Side-chain swaps in a minibinder against the ubiquinone biosynthesis protein COQ7

The target, bacterial COQ7: MNTATLKSASELPSHLAGEMRSNHAGETGAVWIYKGVLALSRDAEIRAFAGHHLETEQSHLGFFEDWLTSREKSLLLPLWRLSGFVLGAVSAIGGRNWVYGSIEAVETFVVKHYESQYAALEAYGDATLTAAIHRFCSDEADHRDEAGGEAKRQSVLLKAWCWVVGFGSEQAVKIARRI

The starting binder, 69 residues long: QSLRDLLIEALEAAGDNTAEADAILDYAVVVQVIFDLFPGSDAARAAERRLRRFLRGFIRRKRGDDDDQ

Predicted structure:
Amino acid sequence: MNTATLKSASELPSHLAGEMRSNHAGETGAVWIYKGVLALSRDAEIRAFAGHHLETEQSHLGFFEDWLTSREKSLLLPLWRLSGFVLGAVSAIGGRNWVYGSIEAVETFVVKHYESQYAALEAYGDATLTAAIHRFCSDEADHRDEAGGEAKRQSVLLKAWCWVVGFGSEQAVKIARRI
Amino acid sequence: QSLRDLLIEALEAAGDNTAEADAILDYAVVVQVIFDLFPGSDAARAAERRLRRFLRGFIRRKRGDDDDQ
Repeated sequence: MNTATLKSASELPSHLAGEMRSNHAGETGAVWIYKGVLALSRDAEIRAFAGHHLETEQSHLGFFEDWLTSREKSLLLPLWRLSGFVLGAVSAIGGRNWVYGSIEAVETFVVKHYESQYAALEAYGDATLTAAIHRFCSDEADHRDEAGGEAKRQSVLLKAWCWVVGFGSEQAVKIARRI
Repeated sequence: QSLRDLLIEALEAAGDNTAEADAILDYAVVVQVIFDLFPGSDAARAAERRLRRFLRGFIRRKRGDDDDQ
């Protein structure tokens, strides 16, 4: 993604500044989710899945890292890194269905979160930024669908965990928008 | 003044004191969770006002503004 033609993040209206802060926080967390999975999983298919998607999330994070200064980022990045790593690690301990179920739950929320920004992005009118956010959303939807295709039987405990993961993702975004 | 700007100012006032910085951020997270779970409630608004009062008092103490009294 070429950021050279992108307007400065300091020009963003307050609402979009909060959304970009939350997007950067979310991509940070996503990177650390996959790092957590890779730290504990020995399953070759899971490791290939996590390694491939880690590269995608690192590319998304790189876009925001190249564009945003430290003052435009969340004050809670250590929390987002830690919680992402723990989520990935716990999922890997739980096994295949936990990994794929957790990822599907996170990506389902992430897709909705990116889609919710489209109207404001259109009004702002930066074509480079709008195209980047649409591409990131498409990538996350692909991750959601891939994980969902692999996630099969879900125990009651796993369903509860996936609900907590989705709810926690929503709360994290609300916090990151403001802090 | 936004809560975020006030938090940044408080964290700058804390400087290298990680215990103070951690306490400030922990308090802010708790208040934000209350605000998100109970939007529009009197309790959520009161919690945010108390946090803002705390942050302003903390900043004033670190800058020595109380020495003028």

The site on the target combined two stretches of chain. One included helical Arg71 and a loop carrying Lys73, Leu75 and Leu76. The other was a helix bearing Phe167, Gln171, Lys174, Ile175 and Arg178, followed by Ile179. With Arg21 nearby, the surface mixed hydrophobic patches with positive charge.

All structures and outcomes described here were computed, and none came from an assay. Each design was made from, and compared with, the best sequence so far, called the template.

The first design put glutamate in place of Leu3 and glutamine in place of Arg4, both in the binder's first helix. Leu3 had rested against target Arg178. Arg4 had lain against target Arg21, despite their like charges, and hydrogen-bonded to the target backbone at Arg71, Lys73 and Ile179. The pair was predicted to diminish binding greatly. No reliable bound position emerged, perhaps because glutamine could not reproduce arginine's reach and hydrogen bonds.

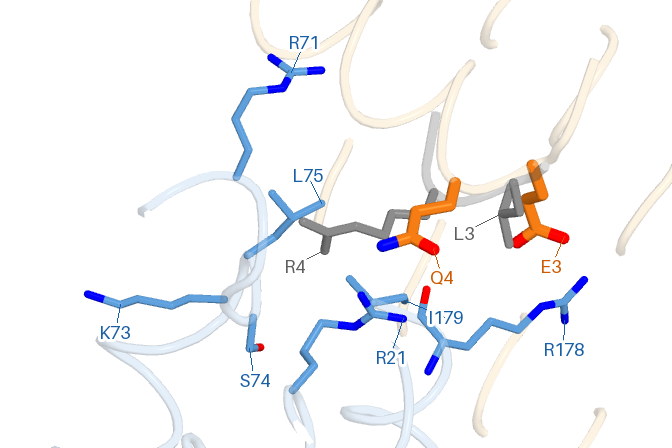
Glutamate for Leu3 and glutamine for Arg4, overlaid on the template's pose, with old side chains gray, new ones orange and target residues, including Arg21 and Arg178, blue. Each close-up shows one of several predicted models, with close polar atoms joined by dashes; the discussion ignores those that don't recur across predictions.

The next design had tyrosine in place of Arg4 and valine in place of Leu11, a first-helix residue that touched target Leu75. These swaps sharply diminished predicted binding and left the binder's placement uncertain. Tyrosine probably could not bridge the backbone sites, and the shorter valine may have fallen short of Leu75.

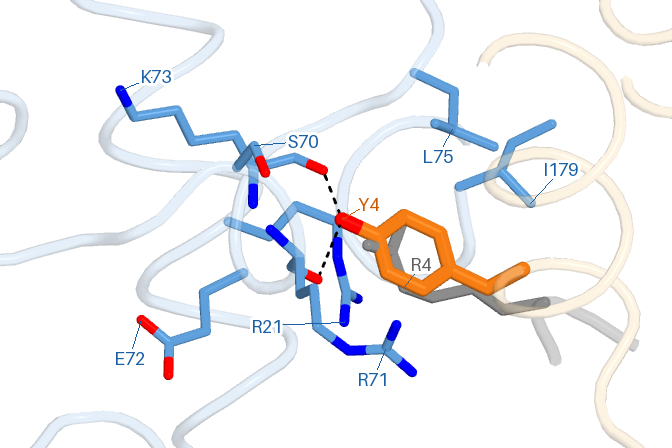
Tyrosine for Arg4, near target Arg21, Arg71 and Lys73.

Methionine in place of Arg4 was paired with phenylalanine in place of Gln32, which reached from the second helix to target Ile175 and hydrogen-bonded to target Arg178. Modelled binding was much diminished, with no dependable pose. Both swaps removed hydrogen-bonding groups, which nonpolar bulk apparently did not replace.

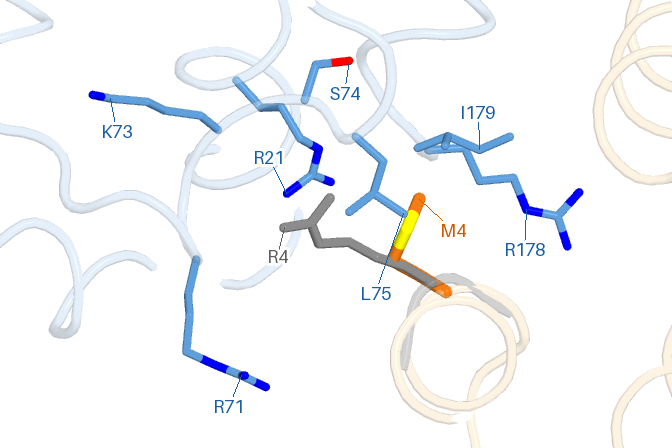
Methionine for Arg4, overlaid on the template's pose beside target Arg21, Lys73 and Ile179.

Farther along the first helix, leucine went in place of Ile8, which touched target Leu75, and arginine in place of Glu12, which formed a salt bridge with target Arg71. This was predicted to diminish binding severely. The complex could not be modelled with confidence, but turning an attractive charge pair into a repulsive one was a plausible cause.

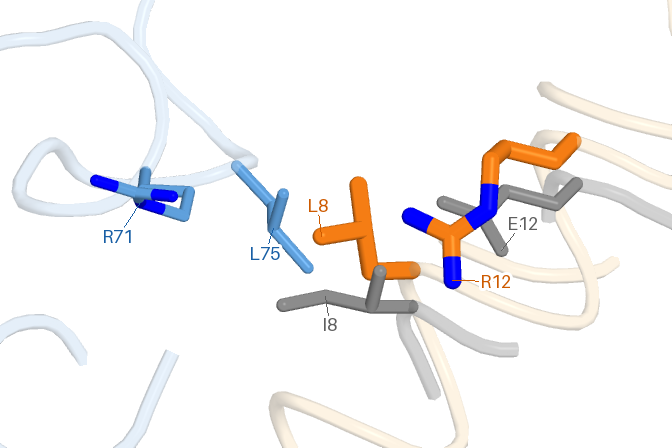
Leucine for Ile8 and arginine for Glu12, with target Arg71 and Leu75.

Another design had methionine in place of Leu3, threonine in place of Leu7 and valine in place of second-helix Leu37. These leucines had met target Arg178, Ile179 and, faintly, Phe167, respectively. Together the swaps diminished predicted binding. The pose was unresolved, and poorer hydrophobic packing was one possible explanation.

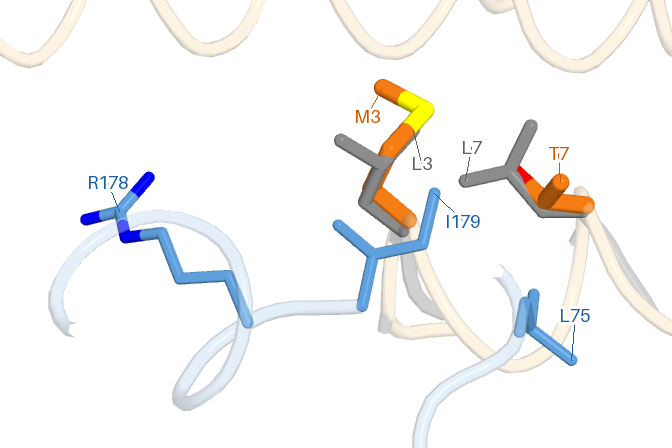
Methionine for Leu3 and threonine for Leu7, near target Leu75, Arg178 and Ile179.

Glutamate in place of Arg4 came with aspartate in place of Glu48, the third-helix residue that formed a salt bridge with target Arg178. Binding was predicted to be greatly diminished, and no clear pose was found. Although an acid might seem suited to a positive site, a carboxylate cannot donate hydrogen bonds to backbone carbonyls as arginine can.

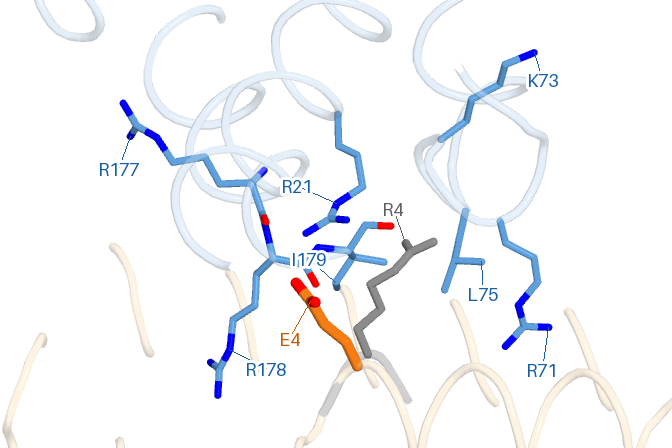
Glutamate for Arg4, overlaid on the template's pose among target Arg21, Arg71 and Lys73.

Next came proline in place of Leu7, histidine in place of Leu25 and arginine in place of Gln32. On the target, Leu7 had touched Ile179, second-helix Leu25 had covered Leu75 and Leu76, and Gln32 had bonded to Arg178. The combination steeply diminished computed binding and gave no trustworthy complex. A disrupted helix, a polar ring on a hydrophobic patch and charge repulsion could each have contributed.

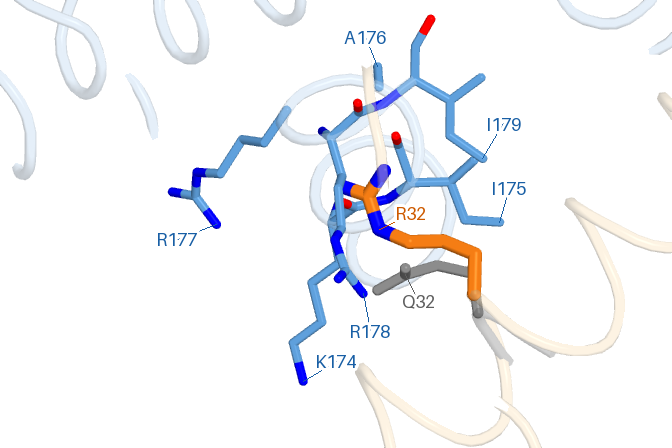
Arginine for Gln32, overlaid on the template's pose by target Ile175 and Arg178.

Glutamate was then put in place of Asp36, a second-helix neighbor of target Lys174, and glutamine in place of Glu48, the partner of target Arg178. The swaps were predicted to diminish binding. Without a reliable pose, the effect of the longer acid could not be separated from that of the lost charge.

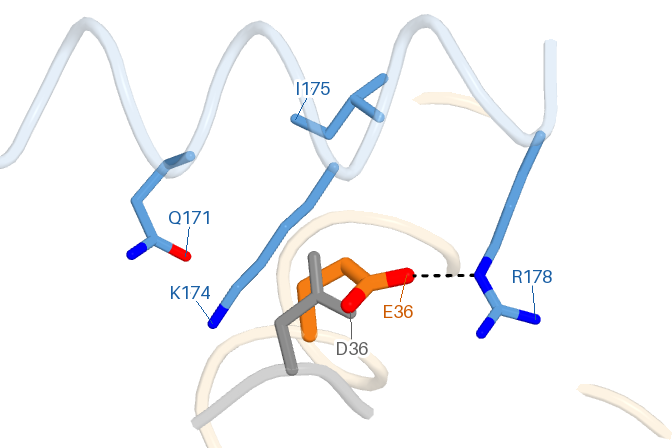
Glutamate for Asp36, near target Gln171 and Lys174.

The following design placed isoleucine in place of Arg4, glutamate in place of Leu11 and valine in place of Leu37, at the contacts with the target's backbone, Leu75 and Phe167. Predicted binding was heavily diminished, and the binder found no settled position. Isoleucine's side chain offers no hydrogen bonds, and a charge beside Leu75 may have added to the cost.

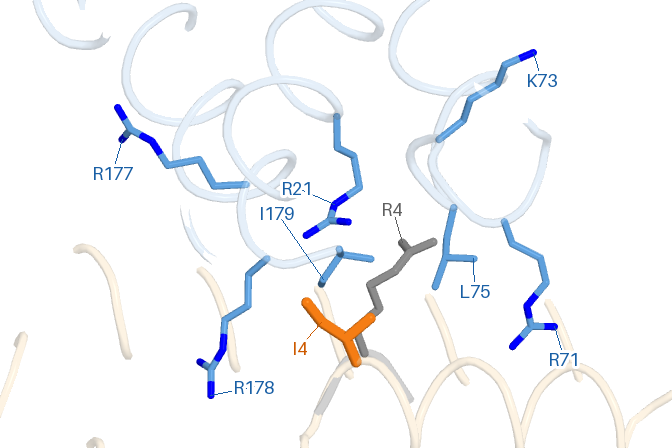
Isoleucine for Arg4, overlaid on the template's pose near target Arg21, Arg71 and Ile179.

Tyrosine in place of Arg4 was also combined with phenylalanine in place of Leu11 and methionine in place of Leu25, two leucines that had lain against target Leu75. The set was predicted to diminish binding greatly. Its placement was uncertain, and keeping those two positions hydrophobic apparently could not make up for the missing arginine.

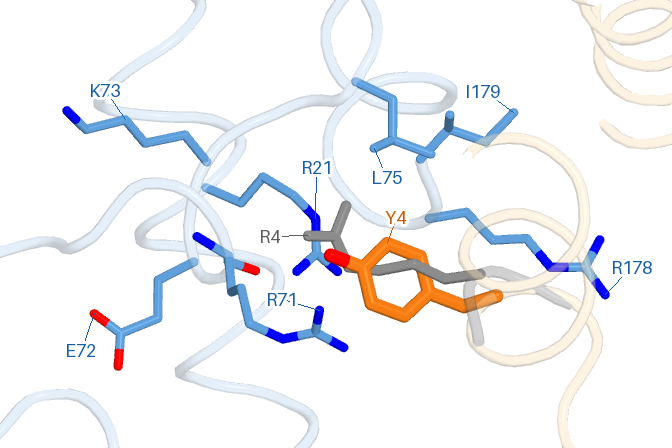
Tyrosine for Arg4, overlaid on the template's pose beside target Arg21, Arg71 and Lys73.

In the second helix, proline went in place of Val30, which had no lasting target contact, and asparagine in place of Asp36, beside target Lys174. This design was predicted to boost binding and became the template. Asn36 kept the Lys174 contact and hydrogen-bonded to target Gln171, while binder Leu7, Phe35 and Leu37 gained packing against target Leu75, Arg178 and Phe167, respectively. The amide, which can both donate and accept hydrogen bonds, may have helped, or the proline may have shifted the helix.

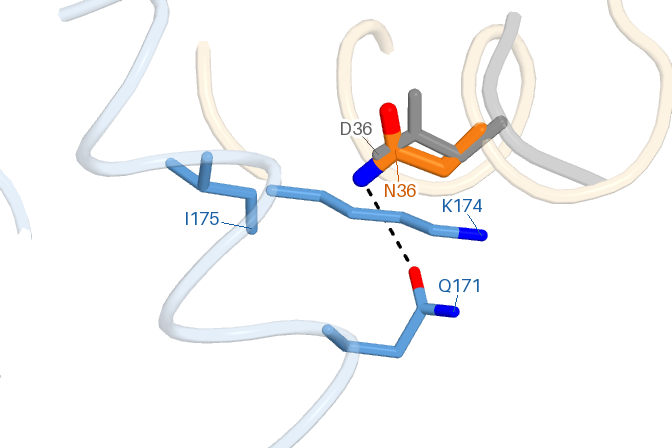
Asparagine for Asp36, with target Gln171, Lys174 and Ile175.

On this template, alanine in place of Asp26, which made no consistent target contact, accompanied serine in place of Val33, which grazed target Gln171 and Ile175. The pair boosted predicted binding and was carried forward. Ser33 only brushed Ile175. Binder Gln32 gained packing against target Ile179, and Arg4 recovered the backbone bond to Ile179 seen at the start, but the recently gained contacts of Phe35, Asn36 and Leu37 were lost. These exchanges suggested a small repositioning without clearly explaining the gain.

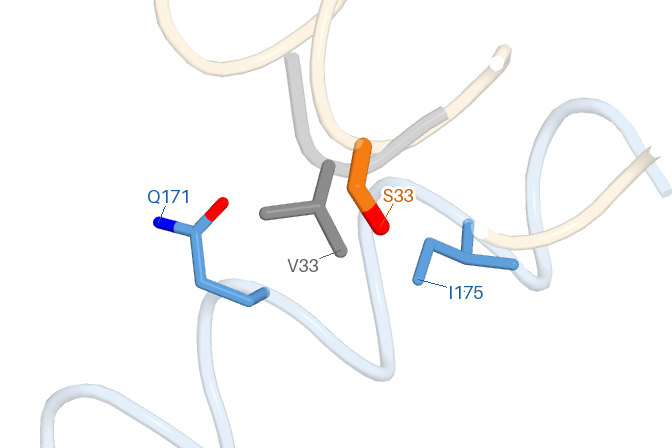
Serine for Val33, beside target Gln171 and Ile175.

The next design had methionine in place of Leu11, glutamine in place of Phe35 and proline in place of Glu48. Leu11 had rested on target Leu75, Phe35 had skimmed target Arg178, and Glu48 had formed the salt bridge with that arginine. Modelled binding was boosted, and all three swaps joined the template. Met11 touched Leu75 only lightly, and Gln35 and Pro48 had no persistent target contact. Binder Leu25 regained its packing on Leu75, while Leu3 and Leu7 lost packing contacts. The contacts did not account for the gain, but the salt bridge was evidently dispensable here.

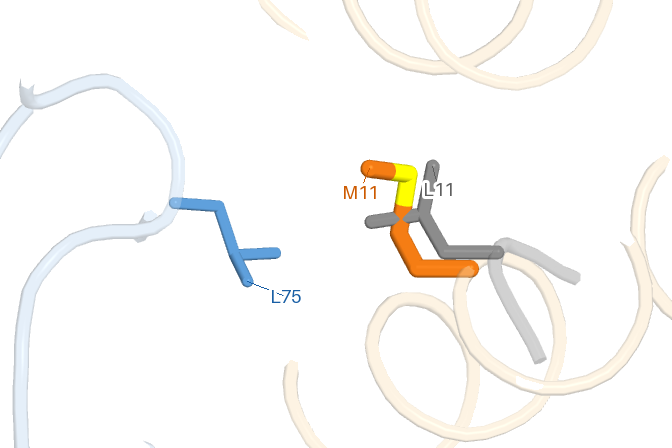
Methionine for Leu11, next to target Leu75.

Arginine in place of Glu12, the partner of target Arg71, was then tried with phenylalanine in place of Asn36, which lay against target Lys174. These swaps were predicted to diminish binding sharply, and no credible pose remained. Repulsion from Arg71 was again a candidate, as was a bulky ring among polar neighbors.

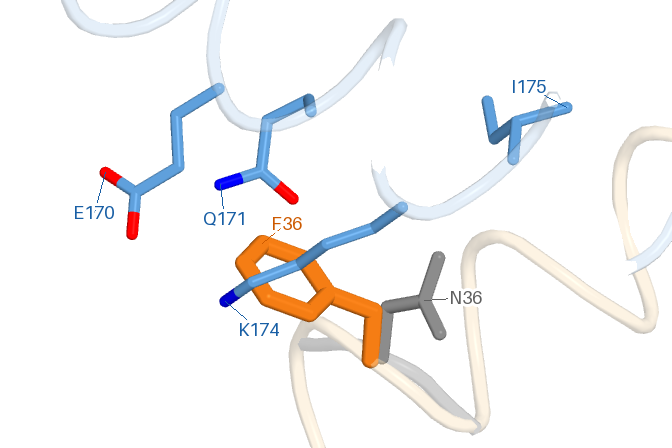
Phenylalanine for Asn36, overlaid on the template's pose near target Gln171 and Lys174.

Two second-helix swaps put tyrosine in place of Ala28, which just reached target Ile179, and asparagine in place of Leu37, which grazed target Phe167 and Gln171. Predicted binding was greatly diminished. Yet Tyr28 packed against Ile179, Asn37 hydrogen-bonded to target Gln171 and Lys174, and binder Asn36 bonded to the Lys174 backbone. Binder Arg4, however, lost its bond to the Ile179 backbone, possibly because the ring crowded that region. Added contacts alone were thus a poor guide to the outcome.

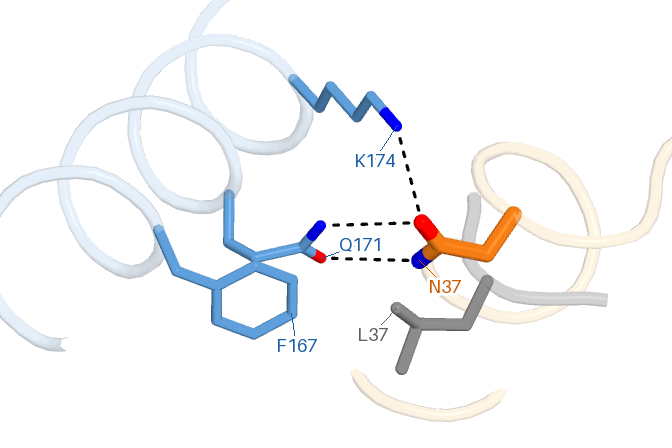
Asparagine for Leu37, with target Phe167, Gln171 and Lys174.

Glutamate in place of Arg4, which bonded to the target backbone, was combined with tyrosine in place of Asn36, the neighbor of target Lys174. The result was severely diminished binding in the prediction, with an undefined pose. Lost hydrogen-bond donors at one position and excess bulk at the other were both plausible causes.

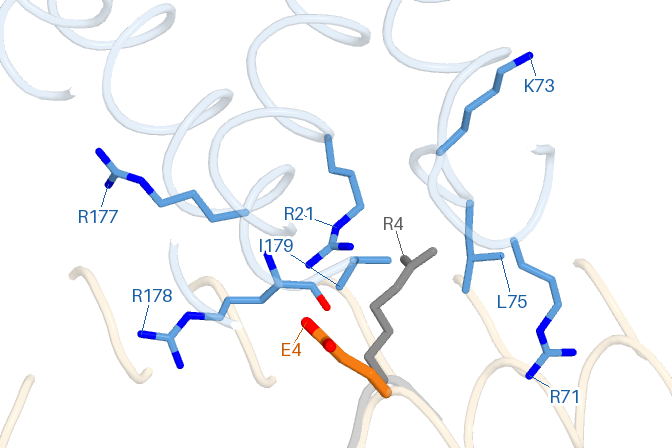
Glutamate for Arg4, overlaid on the template's pose by target Arg21, Lys73 and Ile179.

Another design had aspartate in place of Arg4, arginine in place of Ile8 and phenylalanine in place of Ala28. Alongside Arg4's backbone bonds, Ile8 had lightly touched target Arg71 and Leu75, and Ala28 target Ile179. The swaps were predicted to diminish binding greatly, and the binder could not be placed reliably. Aspartate presumably could not supply those bonds, and an arginine one turn along the helix did not appear to substitute.

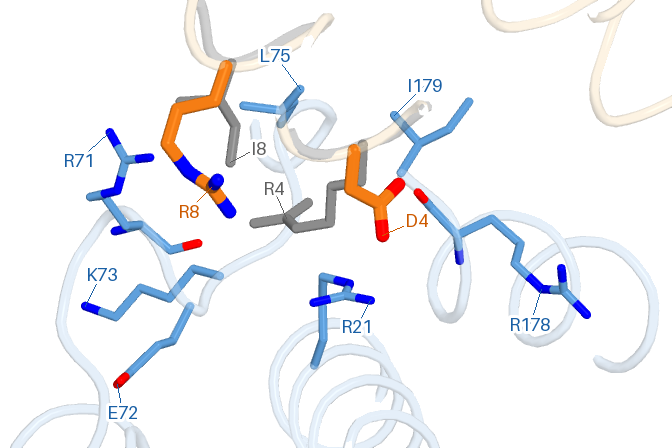
Aspartate for Arg4 and arginine for Ile8, overlaid on the template's pose near target Arg21, Arg71 and Leu75.

Arginine in place of Ser33, which brushed target Ile175, came with glutamate in place of Leu37, which brushed target Phe167 and Gln171. Computed binding was much diminished, with no convincing pose. Charged groups may have been poorly accommodated beside the nonpolar Ile175 and Phe167.

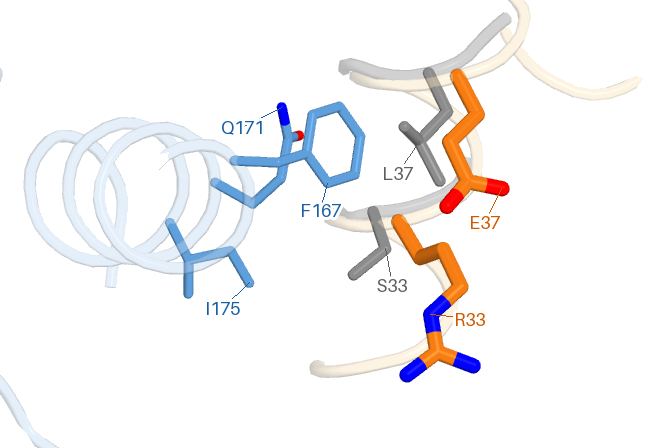
Arginine for Ser33 and glutamate for Leu37, overlaid on the template's pose with target Phe167, Gln171 and Ile175.

The best design overall was therefore the template carrying Met11, Ala26, Pro30, Ser33, Gln35, Asn36 and Pro48. Together these swaps were predicted to boost binding greatly over the start, and the interface was modelled with confidence.

Its sequence: QSLRDLLIEAMEAAGDNTAEADAILAYAVPVQSIQNLFPGSDAARAAPRRLRRFLRGFIRRKRGDDDDQ

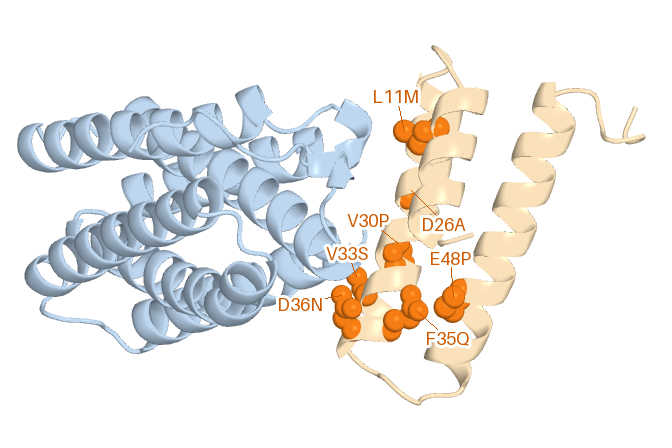
The whole final complex, with the target pale blue, the binder pale orange and side chains that differ from the start as orange spheres.

The predictions favored a binder that kept arginine at position 4, to hydrogen-bond to the target backbone at Arg71, Lys73 and Ile179, and glutamate at position 12, to pair with Arg71. Every design that replaced either fared far worse, although neither was ever changed alone. Along the second helix, they favored hydrophobic Leu25 and Val29 over the target's Leu75 and Leu76 patch, Gln32 against target Ile175, Arg178 and Ile179, and a compact, neutral amide at position 36 beside target Lys174. The gains also came with swaps at positions that made little or no contact, so none could be assigned to a single residue.

By the same predictions, the changes to avoid were acids at position 4 despite the site's positive charge, new arginines along the interface, aromatic rings at positions 28 and 36, and polar or shortened side chains in place of Leu37.